# Designing a nanobody against ACYPI001714

The target, ACYPI001714 protein from Aphidomorpha: MPSAIETKNVTRREILDMMNEKEKLEQQLKSLGEVLQSHRVGMDEPLVDDQDFPRNDIDVYQIRLIRNRIICTRNDLKAIMDRIEKSLNAYFTQSNHNEPEQHIHNGHCSLKPDN

The starting nanobody, numbered sequentially along its chain: EVQLVESGGGLVQPGGSLRLSCAASGFSLDNIWYIGWVRRAPGKGEELVAYIWVPSGSTDYADSVKGRFTISADISKNTAYLQMNSLRVEDTAVYYCAKSDIVGRPDFDHWGQGTLVTVSS

A model of the two together, with the target as the first chain:
Amino acid sequence: MPSAIETKNVTRREILDMMNEKEKLEQQLKSLGEVLQSHRVGMDEPLVDDQDFPRNDIDVYQIRLIRNRIICTRNDLKAIMDRIEKSLNAYFTQSNHNEPEQHIHNGHCSLKPDN
Amino acid sequence: EVQLVESGGGLVQPGGSLRLSCAASGFSLDNIWYIGWVRRAPGKGEELVAYIWVPSGSTDYADSVKGRFTISADISKNTAYLQMNSLRVEDTAVYYCAKSDIVGRPDFDHWGQGTLVTVSS
């Protein structure tokens, strides 16, 4: 994504909305984990027998669907956490623009937080 | 086979430091819900020292160790760590690495054999 299309007018409300989304993703992840637990199989156990046939003692199709949803939800959680971190850095940079130190634009589109 | 193997315990003087390691095998740390450390001192029950909620990396600590101990995990090495600084005699205990496949609270269901930490002058 070209950084030139990101204009950082991050509001307190937008950050709070992202934090609410993070909470929803964590609750969703816990719910999916409980569903997987009800199948008595974790994320790493083989779903095939020694001859590569699907195991017949478990619902392999449903378990694969649940595992996939867990993976996707974990990835969404990592993504929203990254967005929150970047947005917090931008928000506090906006709040500090009146500091006596000149805000020398880092000129080269630095995305590093000044913290 | 799921295994957790602790190492790094030993005898250390008060004020000293130790780093405990927990090597995991038979599963990926990235696929569990909690990894943590529990200690058992002589004549005392279990104390949850520290844990990581793996999906977000969030950590928590017992009040007795806050500011002195740091839990971490290196997914690429499939290993968790407990850095113990400013050790005190009351930190003497067997330290167990533990994981949870239960998504709720850190109710650990697989444990290592433990490593002894003795803090004595």

All structures and binding outcomes here are computed predictions, not measurements.

1. Is F27R/W33L likely to gain or lose affinity? It is predicted to lose a great deal. In the starting binder's CDR1, Phe27 rests against target Asp44, and Trp33 covers target Leu29, Gly33 and Ile70. With both rings gone, the nanobody has no reliable placement. Leucine may be too small for that largely nonpolar patch, though either swap could be responsible.

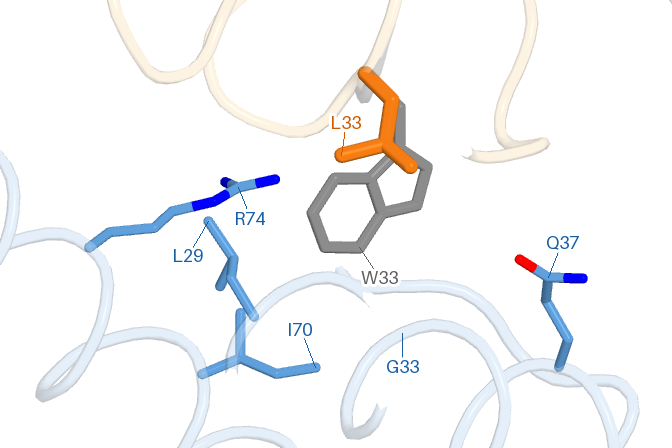
W33L laid onto the earlier pose near target Leu29, Gly33 and Ile70, with the old side chain gray, the new one orange and target residues blue. Here and below, any dashes link polar atoms that lie close in one sampled model; some don't hold up in repeat predictions, and the text doesn't count them.

2. How does V103H compare with the starting design? It is expected to fall far short. Val103 in CDR3 sits against Lys30, Gly33 and Glu34 on a target helix, while its backbone hydrogen-bonds to target Gln37. With histidine, no convincing complex forms. A glycine leaves a shallow hollow on a helix, which plausibly suits compact valine better than a larger, polar ring.

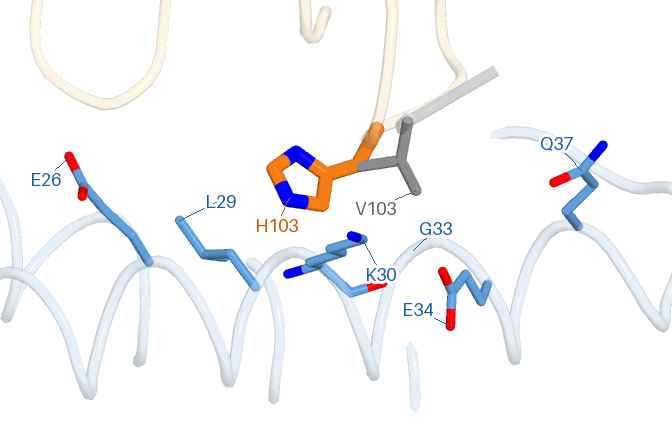
V103H beside target Lys30, Gly33, Glu34 and Gln37.

3. How is binding affected by I32L? Very badly, according to the prediction. Ile32 in CDR1 only grazes target Arg74, yet the leucine version finds no dependable binding position. The contacts do not explain so large an effect. Perhaps leucine's different branching disturbs the loop.

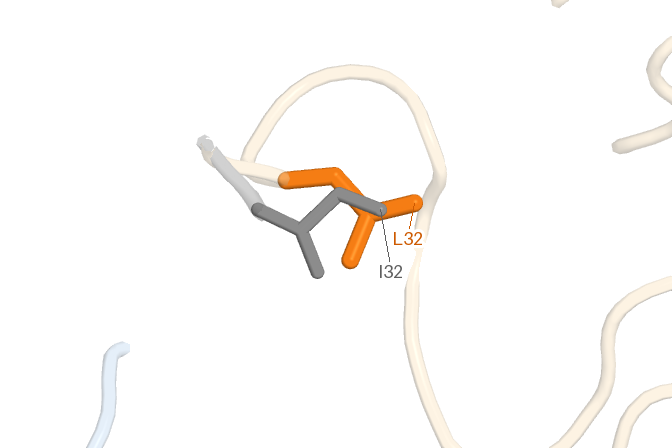
I32L laid onto the earlier pose, with no target residue close enough to draw.

4. Would we regret ordering S28H/S56G? Probably not: predicted binding improves, and this becomes the best design so far, with both swaps carried forward. His28 in CDR1 keeps the backbone hydrogen bond that serine makes to target Asp44. In CDR2, Ser56 leans on target Met81, whereas Gly56 lightly brushes target Lys22, Glu26, Leu77 and Met81. Losing the side chain may let the loop settle more comfortably, but neither swap can take sole credit.

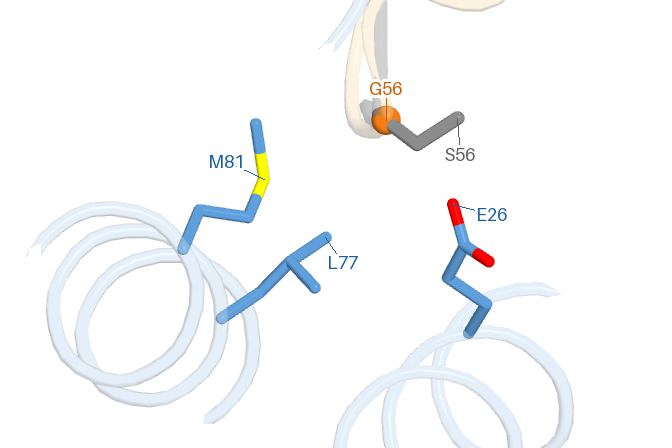
S56G near target Glu26, Leu77 and Met81, with the old binder laid onto the new pose.

5. What does G56A mean for binding? Modelled binding is reduced, so Gly56 stays. Alanine trades glycine's light, scattered contacts for packing against target Met81, much like the original serine. Since only a methyl group is added, we can infer that space is tight here, or that the loop needs glycine's backbone freedom.

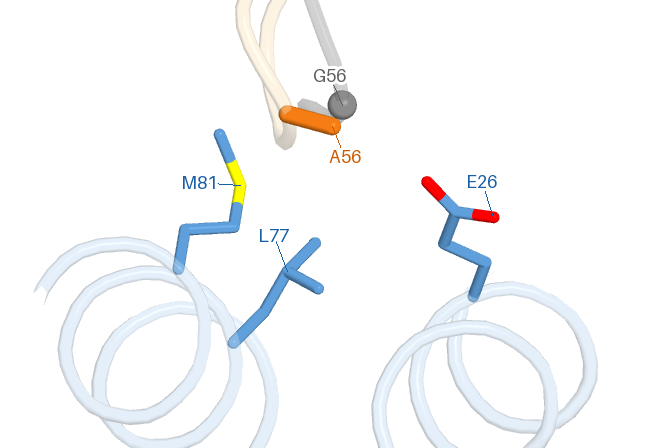
G56A beside target Glu26, Leu77 and Met81.

6. Should we expect N31V/P55N/G57Y to raise or lower affinity? The prediction is a steep drop, with no credible docking. In the best design so far, binder Asn31 nestles against target Met43 and Asp44 and hydrogen-bonds to Asp44 and Arg74. In CDR2, Pro55 meets target Leu29, while Gly57 has no lasting contact. Valine's side chain cannot hydrogen-bond, and asparagine lacks proline's rigid, nonpolar ring. Either could matter, as could tyrosine's bulk.

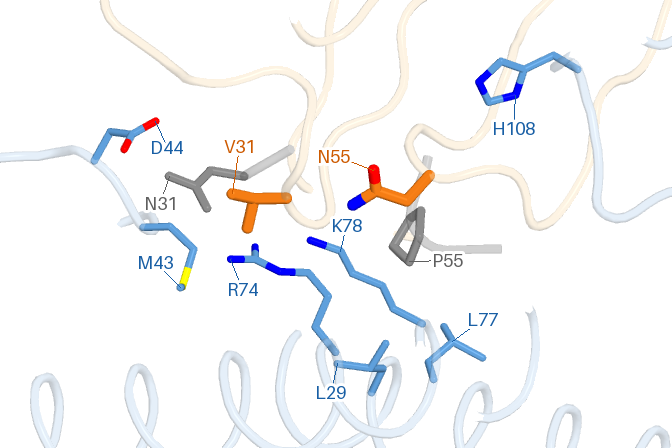
N31V and P55N laid onto the earlier pose near target Leu29, Met43, Asp44 and Arg74.

7. How does F27R/P55L/G56W measure up to the best design so far? It is predicted to underperform badly. Binder Phe27 and Pro55 normally lie against target Asp44 and Leu29, respectively, but this design has no trustworthy bound arrangement. If alanine is already unwelcome in place of Gly56, tryptophan plausibly crowds the site, although the other swaps may contribute.

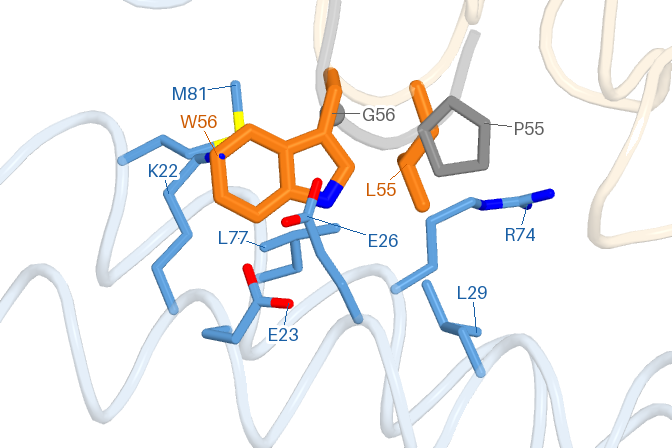
G56W and P55L laid onto the earlier pose near target Glu26, Leu29, Leu77 and Met81.

8. What happens to binding with D30N/G56L/I102L? Computed binding falls sharply, and the nanobody's position becomes uncertain. Binder Asp30 ordinarily contacts target Arg74 and forms a salt bridge with Lys78, while Ile102 in CDR3 rests on target Gln37. Asparagine removes the charge that suits those basic residues, and leucine adds bulk at binder position 56. Both are reasonable suspects, but neither is isolated.

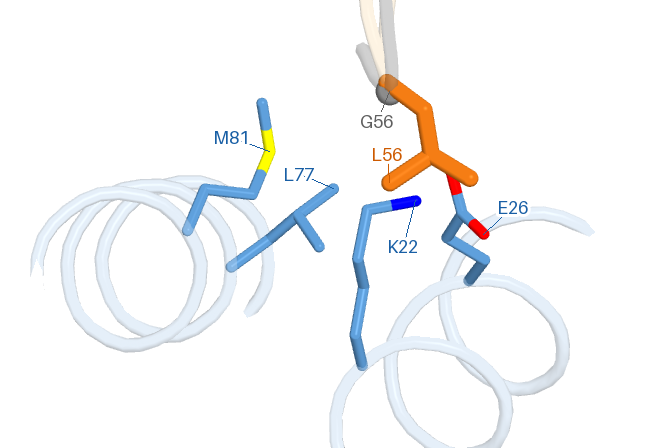
G56L laid onto the earlier pose among target Lys22, Glu26, Leu77 and Met81.

9. Is N31E/I52T/G56H an order we would regret? Probably, since predicted binding is far worse and no clear pose emerges. Replacing binder Asn31 with glutamate would put a negative charge beside its partner, target Asp44, which may repel it. Histidine could also crowd the space around binder position 56. Ile52 in CDR2 makes no consistent target contact, so any effect there is presumably indirect.

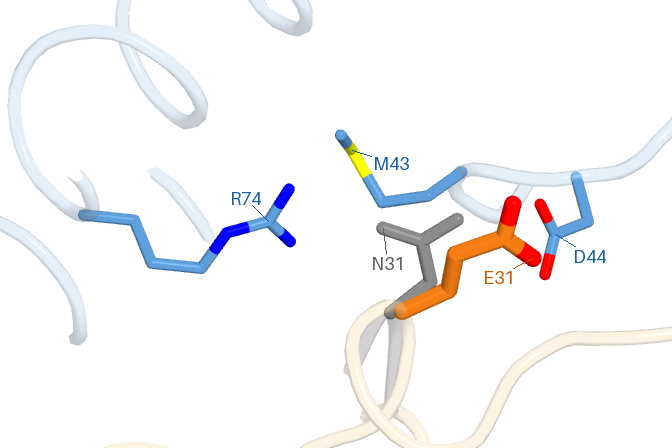
N31E laid onto the earlier pose near target Met43, Asp44 and Arg74.

10. How would we sum up G56K/D101N? Greatly reduced binding is expected, with no well-defined complex. Binder Asp101 in CDR3 only skims target Gln37, and Gly56 lies near both Glu26 and Lys22 of the target. Lysine could in principle pair with that glutamate, but its size may outweigh any attraction. The share due to D101N is unknown.

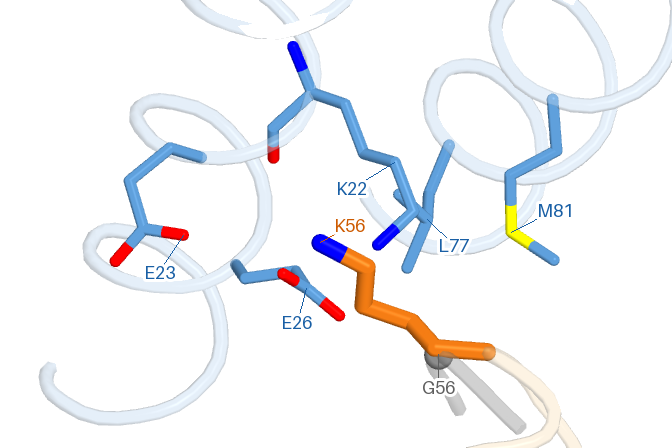
G56K laid onto the earlier pose near target Lys22, Glu23, Glu26 and Met81.

11. Does H28Y/G57Y stand to gain or lose affinity? It is predicted to lose. Binder Tyr28 gives up the backbone hydrogen bond to target Asp44 for a glancing touch, and Tyr57 just reaches target Met81. The nanobody shifts: its Ile32 backbone gains a hydrogen bond to target Arg74, but its Asn31 and Trp53 lose theirs to Arg74 and Glu26, respectively. The new rings seem to disturb more than they add.

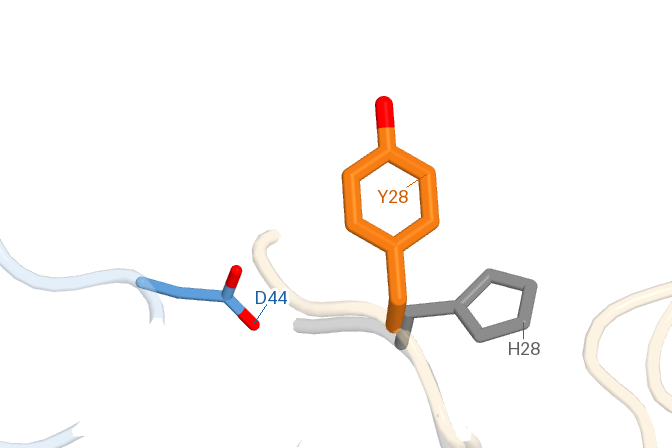
H28Y beside target Asp44.

12. Where does S58L stand against the best design so far? Far below it in predicted binding. Ser58 in CDR2 has no regular contact with the target, whereas Leu58 grazes target Arg74 in a different binding pose altogether. That faint contact does not explain the loss. Serine may help maintain the shape of CDR2.

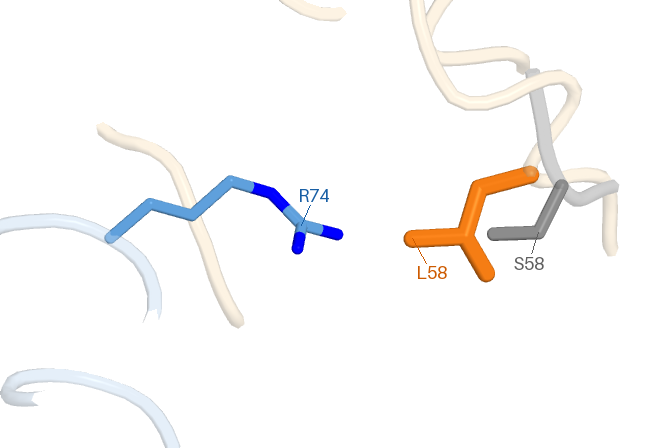
S58L near target Arg74, with the old binder laid onto the new pose.

13. How does binding respond to H28S/D30N/W53F? Negatively, in the modelled complex. Binder Ser28 lets go of target Asp44, and Asn30 keeps the backbone bond to target Arg74 but loses the Lys78 salt bridge. Binder Phe53 lies against target Glu26, Leu29 and Lys30, but lacks tryptophan's ring NH for hydrogen bonding to Glu26. The pose shifts, adding contacts with target Arg74 and Lys22 while binder Phe27 and Asn31 lose contacts at target Met43 and Asp44. The gains apparently fail to cover the losses.

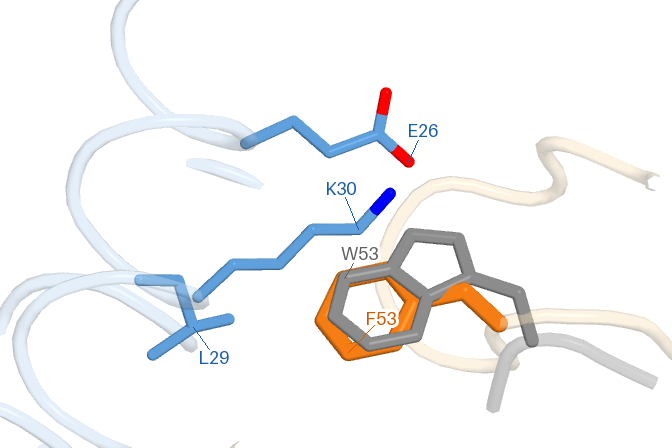
W53F beside target Glu26, Leu29 and Lys30.

14. Would we be sorry to have ordered D30N/I102G? Probably, because computed binding gets much worse. Binder Asn30 retains the backbone bond to target Arg74, but the salt bridge to Lys78 becomes an ordinary hydrogen bond. Binder Gly102 scarcely reaches target Gln37, where isoleucine packs, and Trp53 loses its bond to target Glu26. The missing charge is a plausible cause, though the two swaps cannot be separated here.

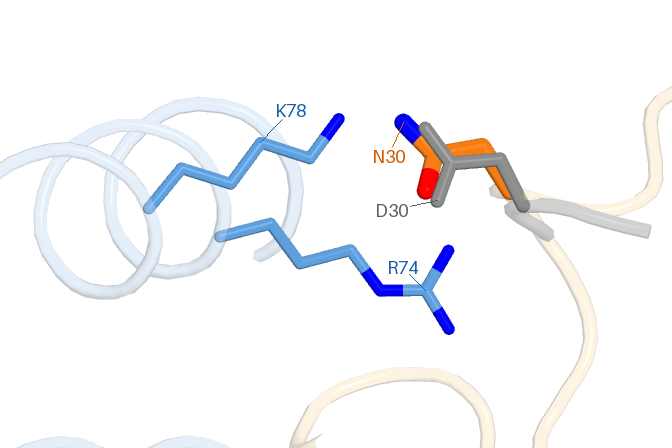
D30N beside target Arg74 and Lys78.

15. What is the consequence of F27Y/N31W/D101N? Predicted binding is greatly reduced, with no settled placement. Binder Phe27 and Asn31 both normally meet the target loop at Asp44, while Asp101 is marginal at target Gln37. Tryptophan is probably too large to reproduce asparagine's close hydrogen bonding, although the other swaps may also hurt.

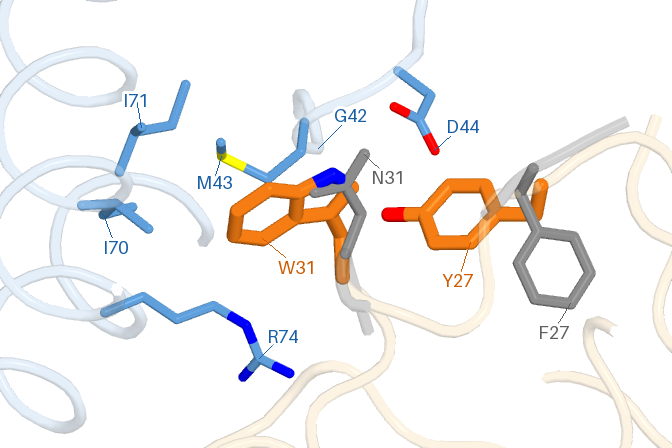
N31W and F27Y near target Met43, Asp44, Ile70 and Arg74.

16. Is affinity likely to rise or fall with H28T/W33F/I102G? It is expected to fall a long way. Binder Thr28 and Gly102 lose touch with target Asp44 and Gln37, respectively. Binder Phe33 keeps target Leu29 and Ile70 but exchanges Gly33 for Arg74. As the pose shifts, binder Phe27, Asp30 and Asn31 shed contacts, and Asp101 approaches the like-charged target Asp44. A loosened CDR1 and charge repulsion could together account for the result.

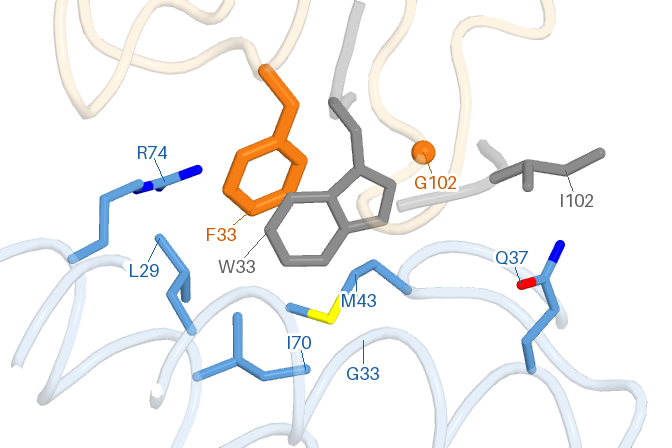
W33F and I102G near target Leu29, Gly33, Gln37, Ile70 and Arg74.

17. How does I102G/G104R/D107E fare against the best design so far? It is predicted to outperform it, and all three CDR3 swaps are carried forward. Where binder Gly104 has no stable contact, Arg104 hydrogen-bonds to target Gln27, lies along Lys30 and Glu34, and forms a salt bridge with Glu34. Binder Gly102 only brushes target Gln37, and position 107 has no steady partner before or after. Arginine's reach and positive charge offer the likeliest explanation, though that swap is not tested alone.

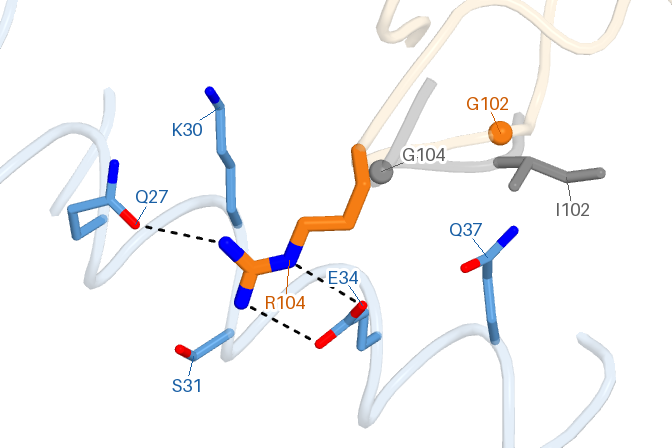
G104R and I102G near target Gln27, Lys30, Glu34 and Gln37.

18. What does I32A do to binding? It improves the prediction, and the swap is kept. Neither isoleucine nor alanine at this CDR1 position holds a steady target contact here, and binder Arg104 even loses its packing against target Lys30, so the contacts do not explain the gain. Given leucine's poor showing in the starting design, a small side chain may let the loop sit more favorably.

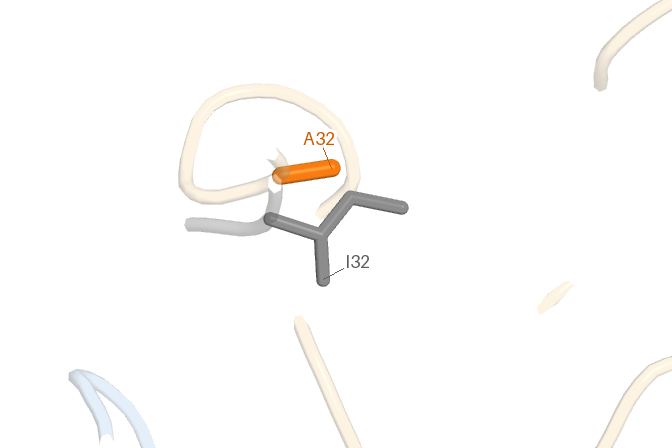
I32A, with no target residue close enough to draw.

The best design overall carries S28H/I32A/S56G/I102G/G104R/D107E, has a confidently modelled interface, and is predicted to bind far better than the start. Its sequence is: EVQLVESGGGLVQPGGSLRLSCAASGFHLDNAWYIGWVRRAPGKGEELVAYIWVPGGSTDYADSVKGRFTISADISKNTAYLQMNSLRVEDTAVYYCAKSDGVRRPEFDHWGQGTLVTVSS

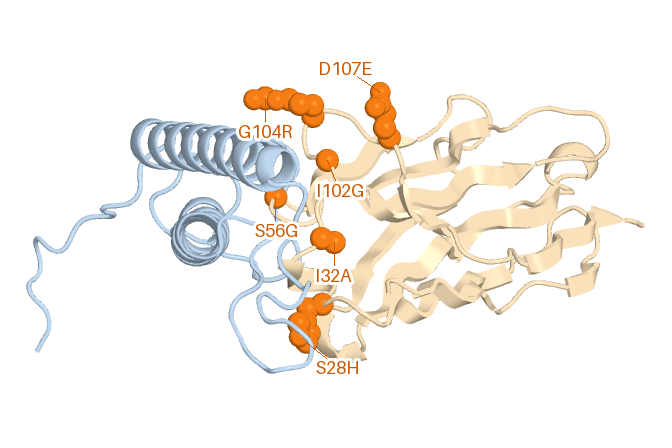
The final complex, with the target pale blue, the binder pale orange and side chains that differ from the start as orange spheres.

So what does this target want from a binder? In CDR1, the predictions favor aromatic Phe27 and small, polar Asn31 against the target's Met43 and Asp44 loop, supported by a backbone hydrogen bond from His28. They favor acidic Asp30 facing target Arg74 and Lys78, and the broad ring of Trp33 over target Leu29, Gly33 and Ile70. In CDR2, they favor Trp53 donating a hydrogen bond to target Glu26, nonpolar Pro55 against target Leu29, and glycine at 56. In CDR3, they favor compact Val103 over target Gly33 and long, positive Arg104 beside target Glu34.

Single swaps argue against histidine at binder position 103, leucine at 32 or 58, and even a methyl group at 56. Combined swaps suggest, less firmly, that we should avoid neutralizing Asp30, replacing Asn31 or shrinking either interface tryptophan. Residues with little target contact deserve attention too, since alanine at binder position 32 improves predicted binding without any steady contact of its own.